The starting design was a helical minibinder of 78 residues, set against a peptidylprolyl isomerase from Dimargaris cristalligena. Its fifth helix and the preceding loop sat in an aromatic pocket, with helices 1 and 4 on the rim. All structures and effects described here were computed, and no binding was measured.

Target: MGVDIKTIAEGYGPNPKQGQTVTIHYTSILPNGSKFDSSHDRNCPSSFVVGRGKVIRGWEEAVLKMKKGGKAWLTVTPDYGFGSRGSLPIIPPNSKLIFDFELIDIK

Starting binder: GLDEEKASKLLLKILKVAKKAGVEAFEEALKEVYGDDAEKYIKYFKEFLEENPEYRDYLKSFPFMFANLFFDYLEEKQ

Here is the predicted structure of the unmutated complex.
């Protein structure tokens, strides 16, 4: 399945397309409920170009199905996340990850 | 491939650097983690950023993505 998207707020307008820059807020959560990363803690939204393979695959696929102003709870399987390597010591190998994801802008 | 213990130490330093410092602080982190091999890894790091200039922003904006991409790069080189 890769990524499961539970929509909290739909947003409006067109979905992002490959090559566009998206701006997001996110909170990254381990299966045990522990937060390990958040753009909110940095007081700054984060941006990436869609389709360049520069973020995890779960994020690449999820944003294509979201709209500006949308909010979603993402559940990402390990192969769409950080895989068998994880990111030790914080993200164990083969971790399912949960993201509280907000799509702020599409350019 | 990738030395898991050193990668683990480096991840923790990436997270610390992401809060306060930039690229130069990360080179110091490489020296602390890799010791005598640091020049090799600093060269890899400079190449990594030169090939992918947007990753300078990722260190601050997406520290776990930055780490993942850099570790992929290191595995490819070794």
């Amino acid at each position: 399945m890769g990524v499961d998207i539970k929509t909290i707020a739909e947003g409006y307008g067109p979905n992002p397309k490959q090559g566009q820059t998206v701006t997001i807020h996110y909170t990254s959560i381990l299966p045990n409920g522990s937060k390990f990363d958040s753009s909110h803690d940095r007081n700054c939204p984060s941006s990436f170009v869609v389709g360049r393979g520069k973020v995890i695959r779960g994020w690449e696929e999820a944003v294509l199905k979201m709209k500006k102003g949308g909010k979603a709870w993402l559940t990402v399987t390990p192969d769409y996340g950080f895989g068998s390597r994880g990111s030790l010591p914080i993200i164990p190998p083969n971790s399912k990850l949960i993201f509280d994801f907000e799509l702020i802008d599409i350019k | 491939g990738l030395d898991e213990e050193k990668a683990s130490k480096l991840l923790l330093k990436i997270l610390k650097v992401a809060k306060k410092a930039g690229v130069e602080a990360f080179e110091e982190a490489l020296k602390e983690v890799y010791g005598d091999d640091a020049e090799k890894y600093i060269k890899y790091f400079k190449e990594f950023l030169e090939e992918n200039p947007e990753y300078r922003d990722y260190l601050k904006s997406f520290p776990f993505m930055f780490a993942n991409l850099f570790f992929d790069y290191l595995e490819e080189k070794q």

The binder's Phe62, Phe64 and Met65 lay among target residues including Tyr26, Phe36, Phe48, Trp59 and Phe82. Helix 1 rested on the target loop from Ser87 to Ile90, helix 4 hydrogen-bonded through its backbone to target Tyr26, Arg42 and Ser46, and binder Asp72 and Glu75 formed salt bridges with target Arg85.

The first mutant, L12F, made predicted affinity fall sharply. Leu12, in helix 1, had packed against target Pro89 and Ile90, and with phenylalanine there the binder could not be placed reliably. The ring may have been too bulky for that spot.

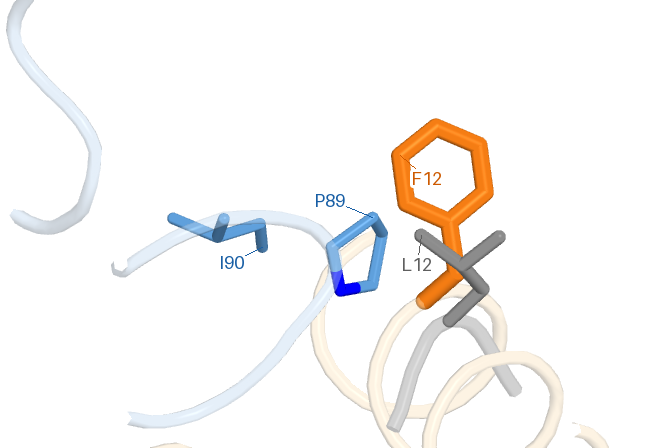
L12F beside target Pro89 and Ile90, with the old side chain in gray, the new one in orange and target residues in blue. Only one of the repeated predictions is pictured each time, with dashes for its possible hydrogen bonds; the discussion ignores those that don't recur across predictions.

With P63N, predicted affinity also fell steeply. Pro63, at the start of helix 5, had only grazed target Tyr26, Asp37 and Arg42, yet the mutant had no convincing binding mode. Proline's rigid backbone probably helped position its neighbours in the pocket.

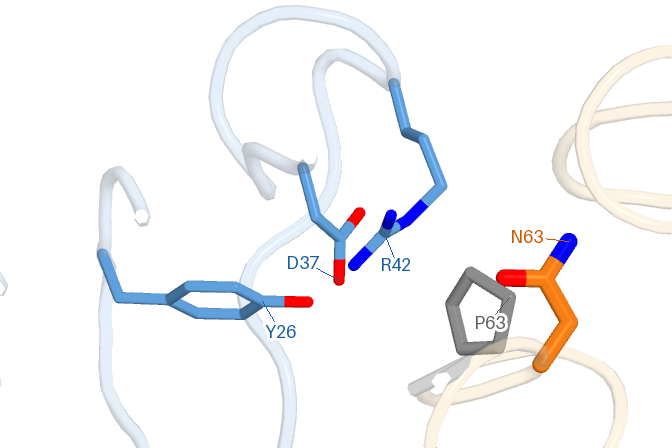
P63N with target Tyr26, Asp37 and Arg42.

E4K/F64L brought a large fall in predicted affinity and left the pose uncertain. Binder Glu4 had merely brushed target Leu88, whereas Phe64 in helix 5 had nestled among target Phe36, Asp37, Phe82, Ser87, Ile90 and Ile91. Loss of that ring was the likelier cause, though the mutations were not separated.

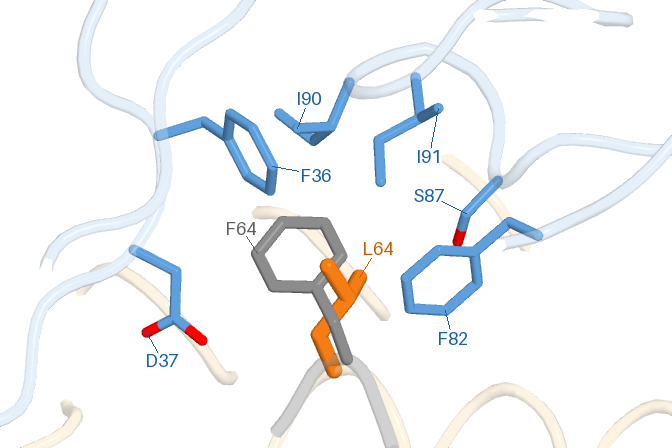
F64L among target Phe36, Asp37, Phe82, Ser87, Ile90 and Ile91.

With F62M, predicted affinity rose. The phenylalanine in this binder loop had contacted target Ile24, Tyr26, Ser46, Ser47, Phe48 and Trp59. Methionine kept Ser46, Phe48 and Trp59, gave up the others and reached target Val55. A flexible hydrophobic chain may have fitted this wall more comfortably than a rigid ring. This mutant became the current lead.

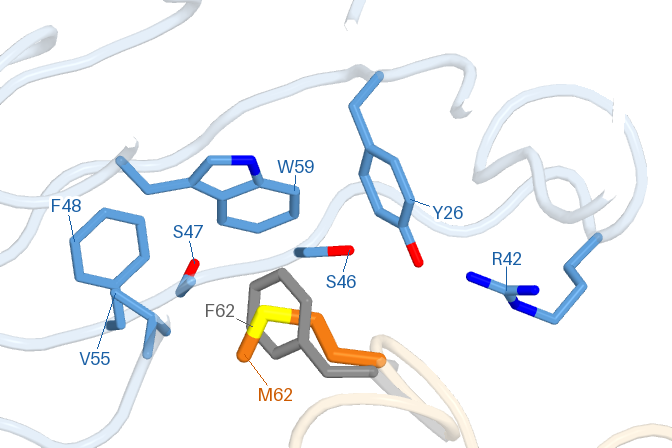
F62M with target Tyr26, Arg42, Ser46, Ser47, Phe48, Val55 and Trp59.

Made on that lead, S8Y/D72V sent predicted affinity far down, and no dependable pose emerged. Ser8 in helix 1 had lain against target Leu88, and Asp72 in helix 5 had paired with target Arg85. Tyrosine could have crowded the loop, and valine cannot form a salt bridge, so either might have been responsible.

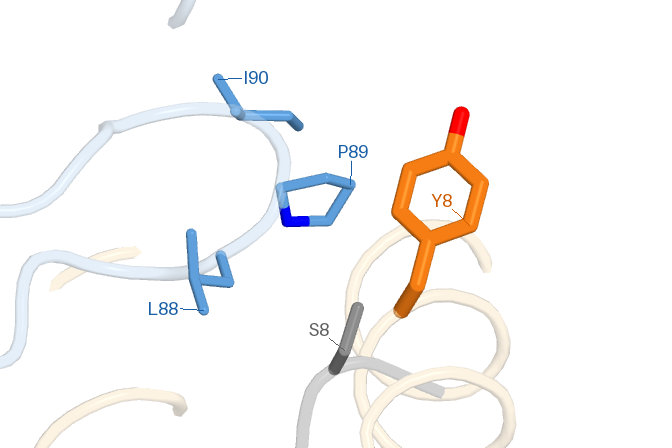
S8Y beside target Leu88, Pro89 and Ile90.

E24K left predicted affinity essentially unchanged. Neither glutamate nor lysine at this binder loop position made lasting contact with the target, which fitted the indifference to charge. The current lead was retained.

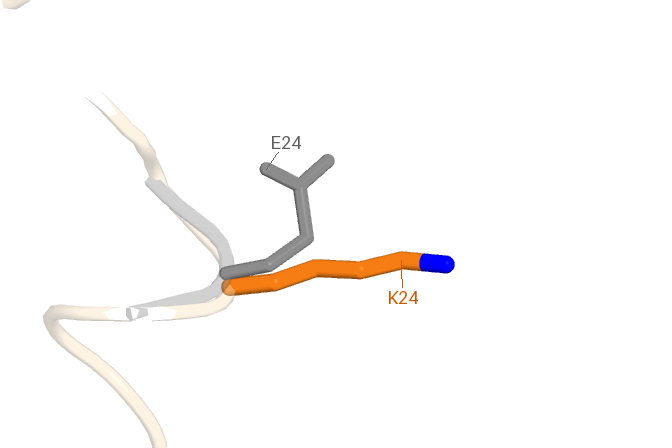
E24K, with no target residue near enough to be drawn.

A25S produced a rise in predicted affinity and was carried forward. This binder loop residue had no stable contact with the target before or after, so the interface did not explain the gain.

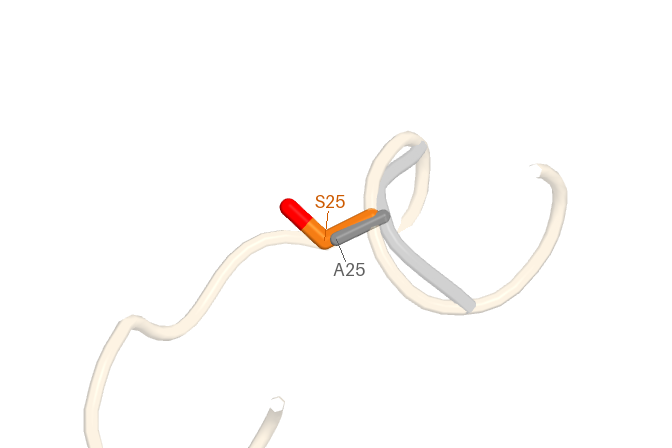
A25S, with no target residue within drawing range.

For E4I/E24K, predicted affinity rose again. In the current lead, Glu4 of helix 1 had no persistent target contact, while isoleucine lightly touched target Leu88. Binder residue 24 stayed out of the interface. Since E24K had been neutral earlier, the hydrophobic touch was a plausible cause, but E4I was never tested alone. Both mutations joined F62M and A25S in the current lead.

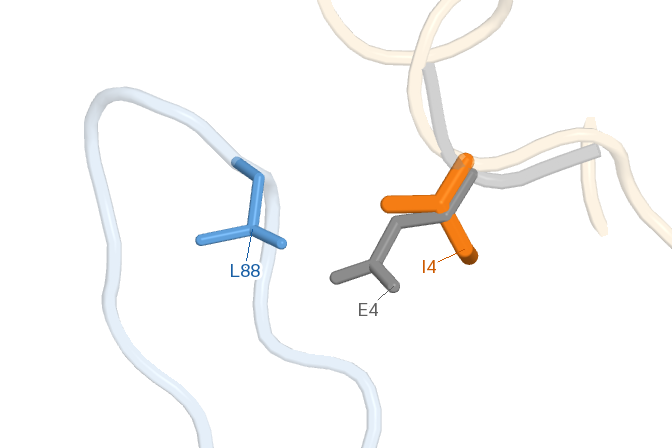
E4I next to target Leu88.

E54A/F71G caused predicted affinity to fall heavily, with no trustworthy placement of the binder. Glu54 in helix 4 had only skimmed target Lys54, as had Phe71 in helix 5 at target Arg85. Such light contacts hardly explained the loss, though replacing a large ring with glycine may have destabilized the helix.

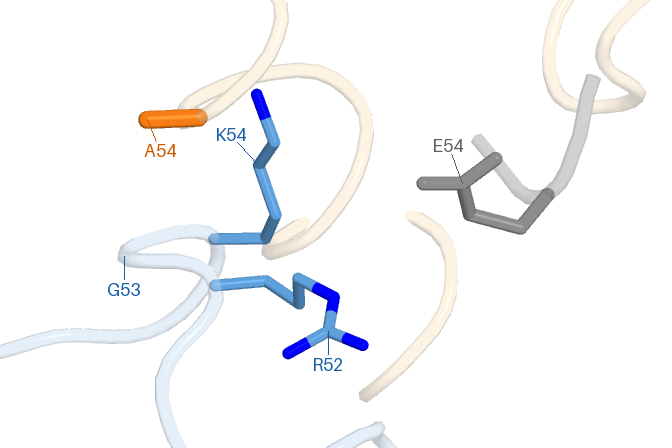
E54A, laid onto the earlier design's pose, with target Arg52, Gly53 and Lys54.

Next came L11Y/Y58L, for which predicted affinity fell far below that of the current lead. Leu11 in helix 1 had packed against target Ser87 and Ile90, and Tyr58 in helix 4 against target Lys54. The mutant's pose was unresolved, leaving crowding at the first site and poorer packing at the second both possible.

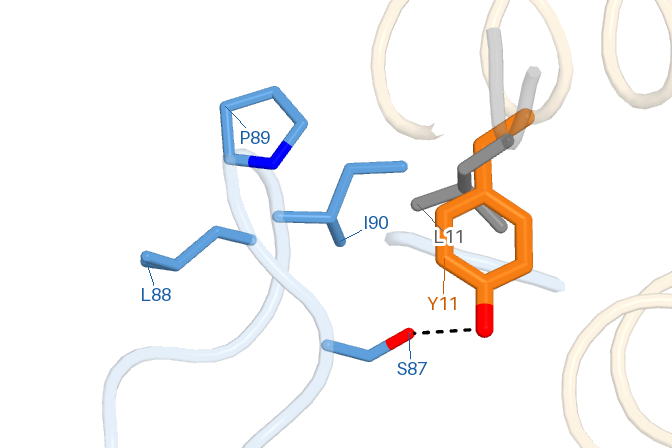
L11Y against target Ser87, Leu88, Pro89 and Ile90.

L11R gave a steep fall in predicted affinity. Arginine still touched target Ser87 and added hydrogen bonds to it and to the backbone of target Leu88, but it lost leucine's packing with target Ile90 and put a positive charge near target Arg85. Binder Ser8 also came off Leu88, and binder Asn68 lost its backbone hydrogen bond with Arg85. The new bonds apparently could not offset the repulsion and lost packing.

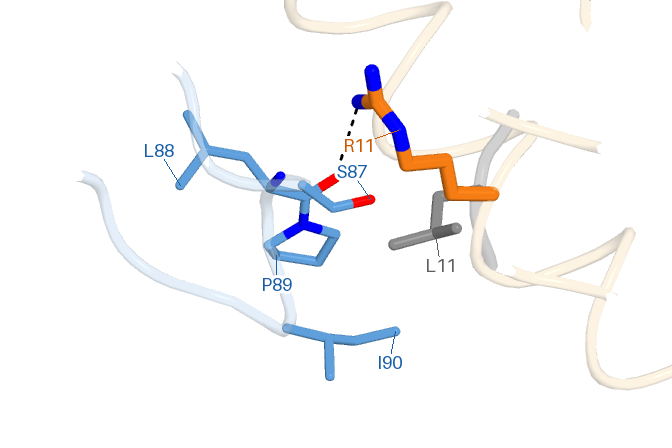
L11R with target Ser87, Leu88, Pro89 and Ile90.

Predicted affinity for I4F/L11I fell, though less dramatically. Phenylalanine at binder position 4 lost the light touch on target Leu88. At position 11, isoleucine kept target Ile90 but traded Ser87 for Leu88 and Pro89. Its branching near the backbone may have suited the helix less well, although the two effects could not be disentangled.

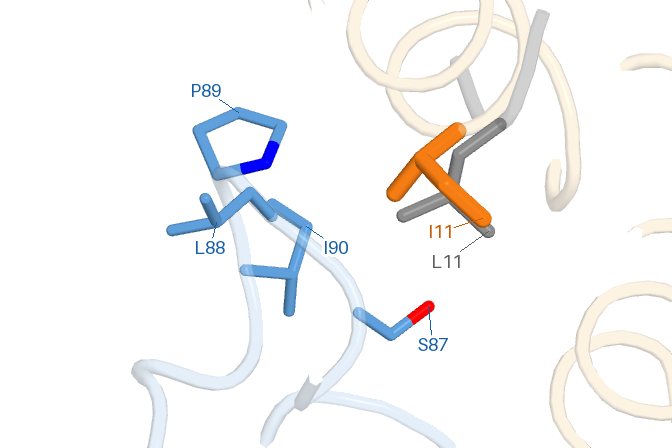
L11I alongside target Ser87, Leu88, Pro89 and Ile90.

With F64I alone, predicted affinity fell a long way. Isoleucine still met target Phe36, Asp37 and Phe82 but no longer reached Ser87, Ile90 or Ile91. Binder Leu15 settled against target Ile90, while binder Met62 lost target Phe48. Together with the earlier leucine mutant, this suggested that the pocket needed the reach and flat face of an aromatic ring.

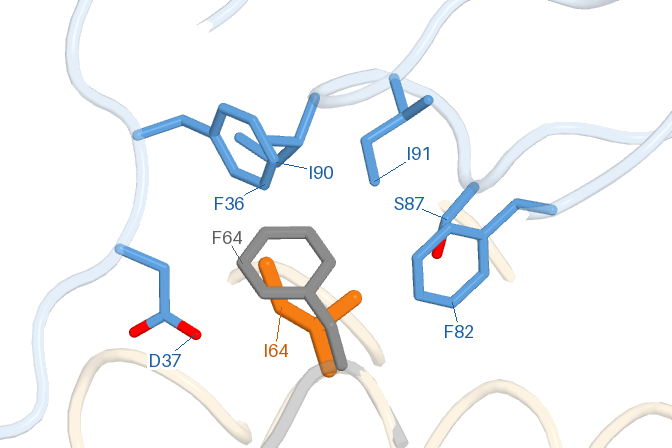
F64I among target Phe36, Asp37, Phe82, Ser87, Ile90 and Ile91.

L15A led to a large fall in predicted affinity. Leu15 in helix 1 had made only glancing contact with target Ile90. Alanine lost it, and binder Phe64 slipped away from target Ser87. The leucine may therefore have buttressed the interface from within the binder.

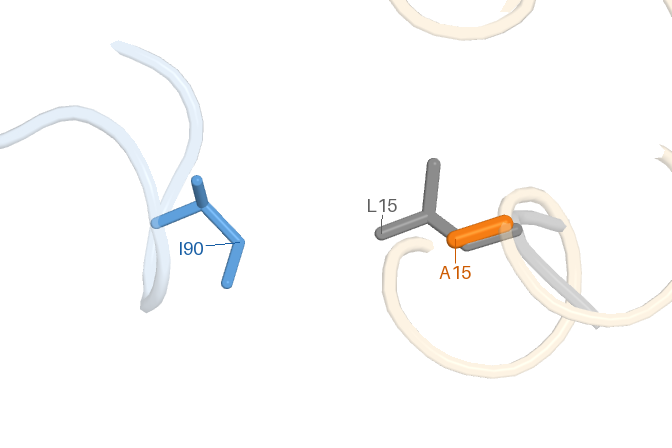
L15A near target Ile90.

After Y55V, predicted affinity held about level, and the mutation was not kept. Valine in helix 4 still packed against target Lys54 but lacked tyrosine's hydrogen bond to it. Binder Glu54, Tyr58 and Met62 gained packing with target Lys54, Val55 and Tyr26, respectively, while binder Pro63 lost its packing with target Arg42. These shifts may have roughly cancelled.

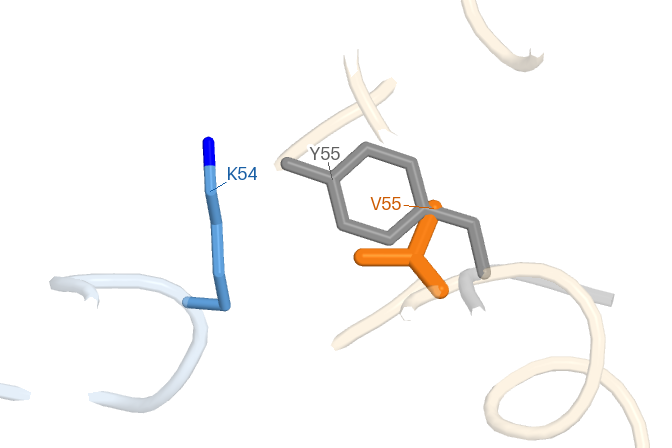
Y55V beside target Lys54.

L12I made little difference to predicted affinity, and the current lead stood. Isoleucine in helix 1 lay against target Pro89 and Ile90 just as leucine had. Set beside L12F, this suggested that size mattered more here than branching.

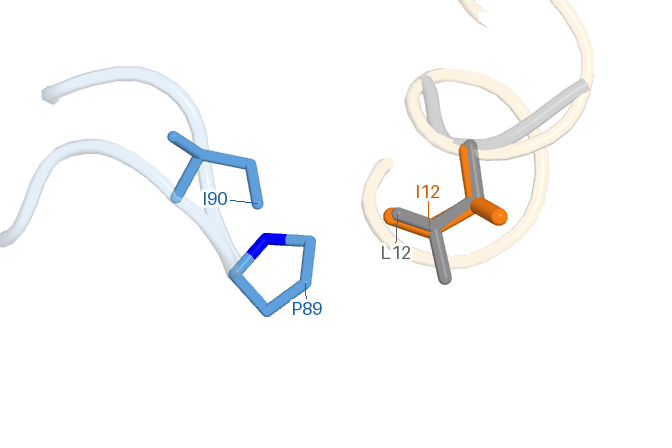
L12I against target Pro89 and Ile90.

With S61V/F71W, predicted affinity fell sharply. Valine in helix 4 preserved serine's backbone hydrogen bonds to target Tyr26, Arg42 and Ser46, and its packing with Ser46. Tryptophan in helix 5 leaned on target Ser87, where phenylalanine had grazed Arg85. However, binder Leu12, Met62 and Pro63 lost their packing with target Ile90, Phe48 and Arg42, respectively. Either larger side chain may have nudged the binder out of its seat.

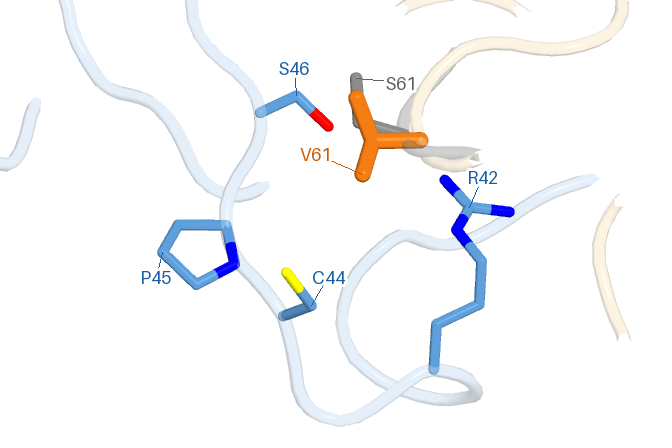
S61V with target Arg42, Cys44, Pro45 and Ser46.

The best design overall carried E4I/E24K/A25S/F62M, with a confidently modelled interface and predicted affinity far above that of the start.

Final binder: GLDIEKASKLLLKILKVAKKAGVKSFEEALKEVYGDDAEKYIKYFKEFLEENPEYRDYLKSMPFMFANLFFDYLEEKQ

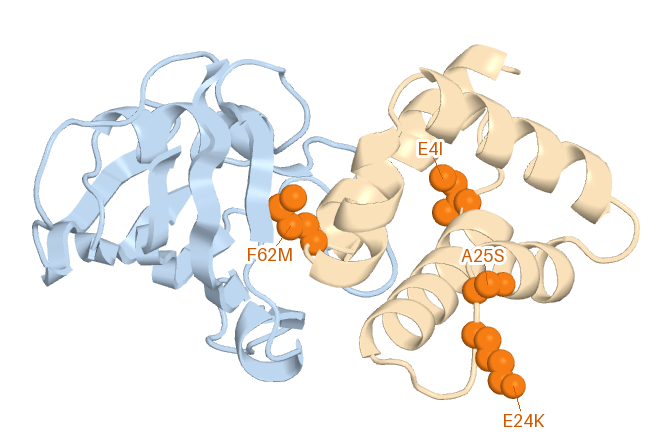
The whole final complex, with the target in pale blue, the binder in pale orange and side chains that differ from the start as orange spheres.

For this target, the predictions favored a binder that filled the aromatic pocket with phenylalanine at 64 and methionine at 62, with proline between them and the unvaried Met65 alongside. Along the target's Ser87 to Ile90 loop, they preferred medium aliphatic side chains on the binder: leucine at 11 and 15, leucine or isoleucine at 12, and possibly isoleucine at 4. Around that core, the best model kept backbone hydrogen bonds from binder Lys60 and Ser61, and engaged target Arg85 through binder Asn68, Asp72 and Glu75, though none of these was tested alone. Binder Tyr55, Tyr58 and Leu69 covered target Lys54, where the Tyr55 hydrogen bond appeared dispensable. The predictions disfavored shrinking binder residues 15 or 64, placing an aromatic ring at 12, and bringing a positive charge near target Arg85. Less certainly, because they came in pairs, they also argued against tyrosine at binder positions 8 or 11 and against replacing binder Phe71.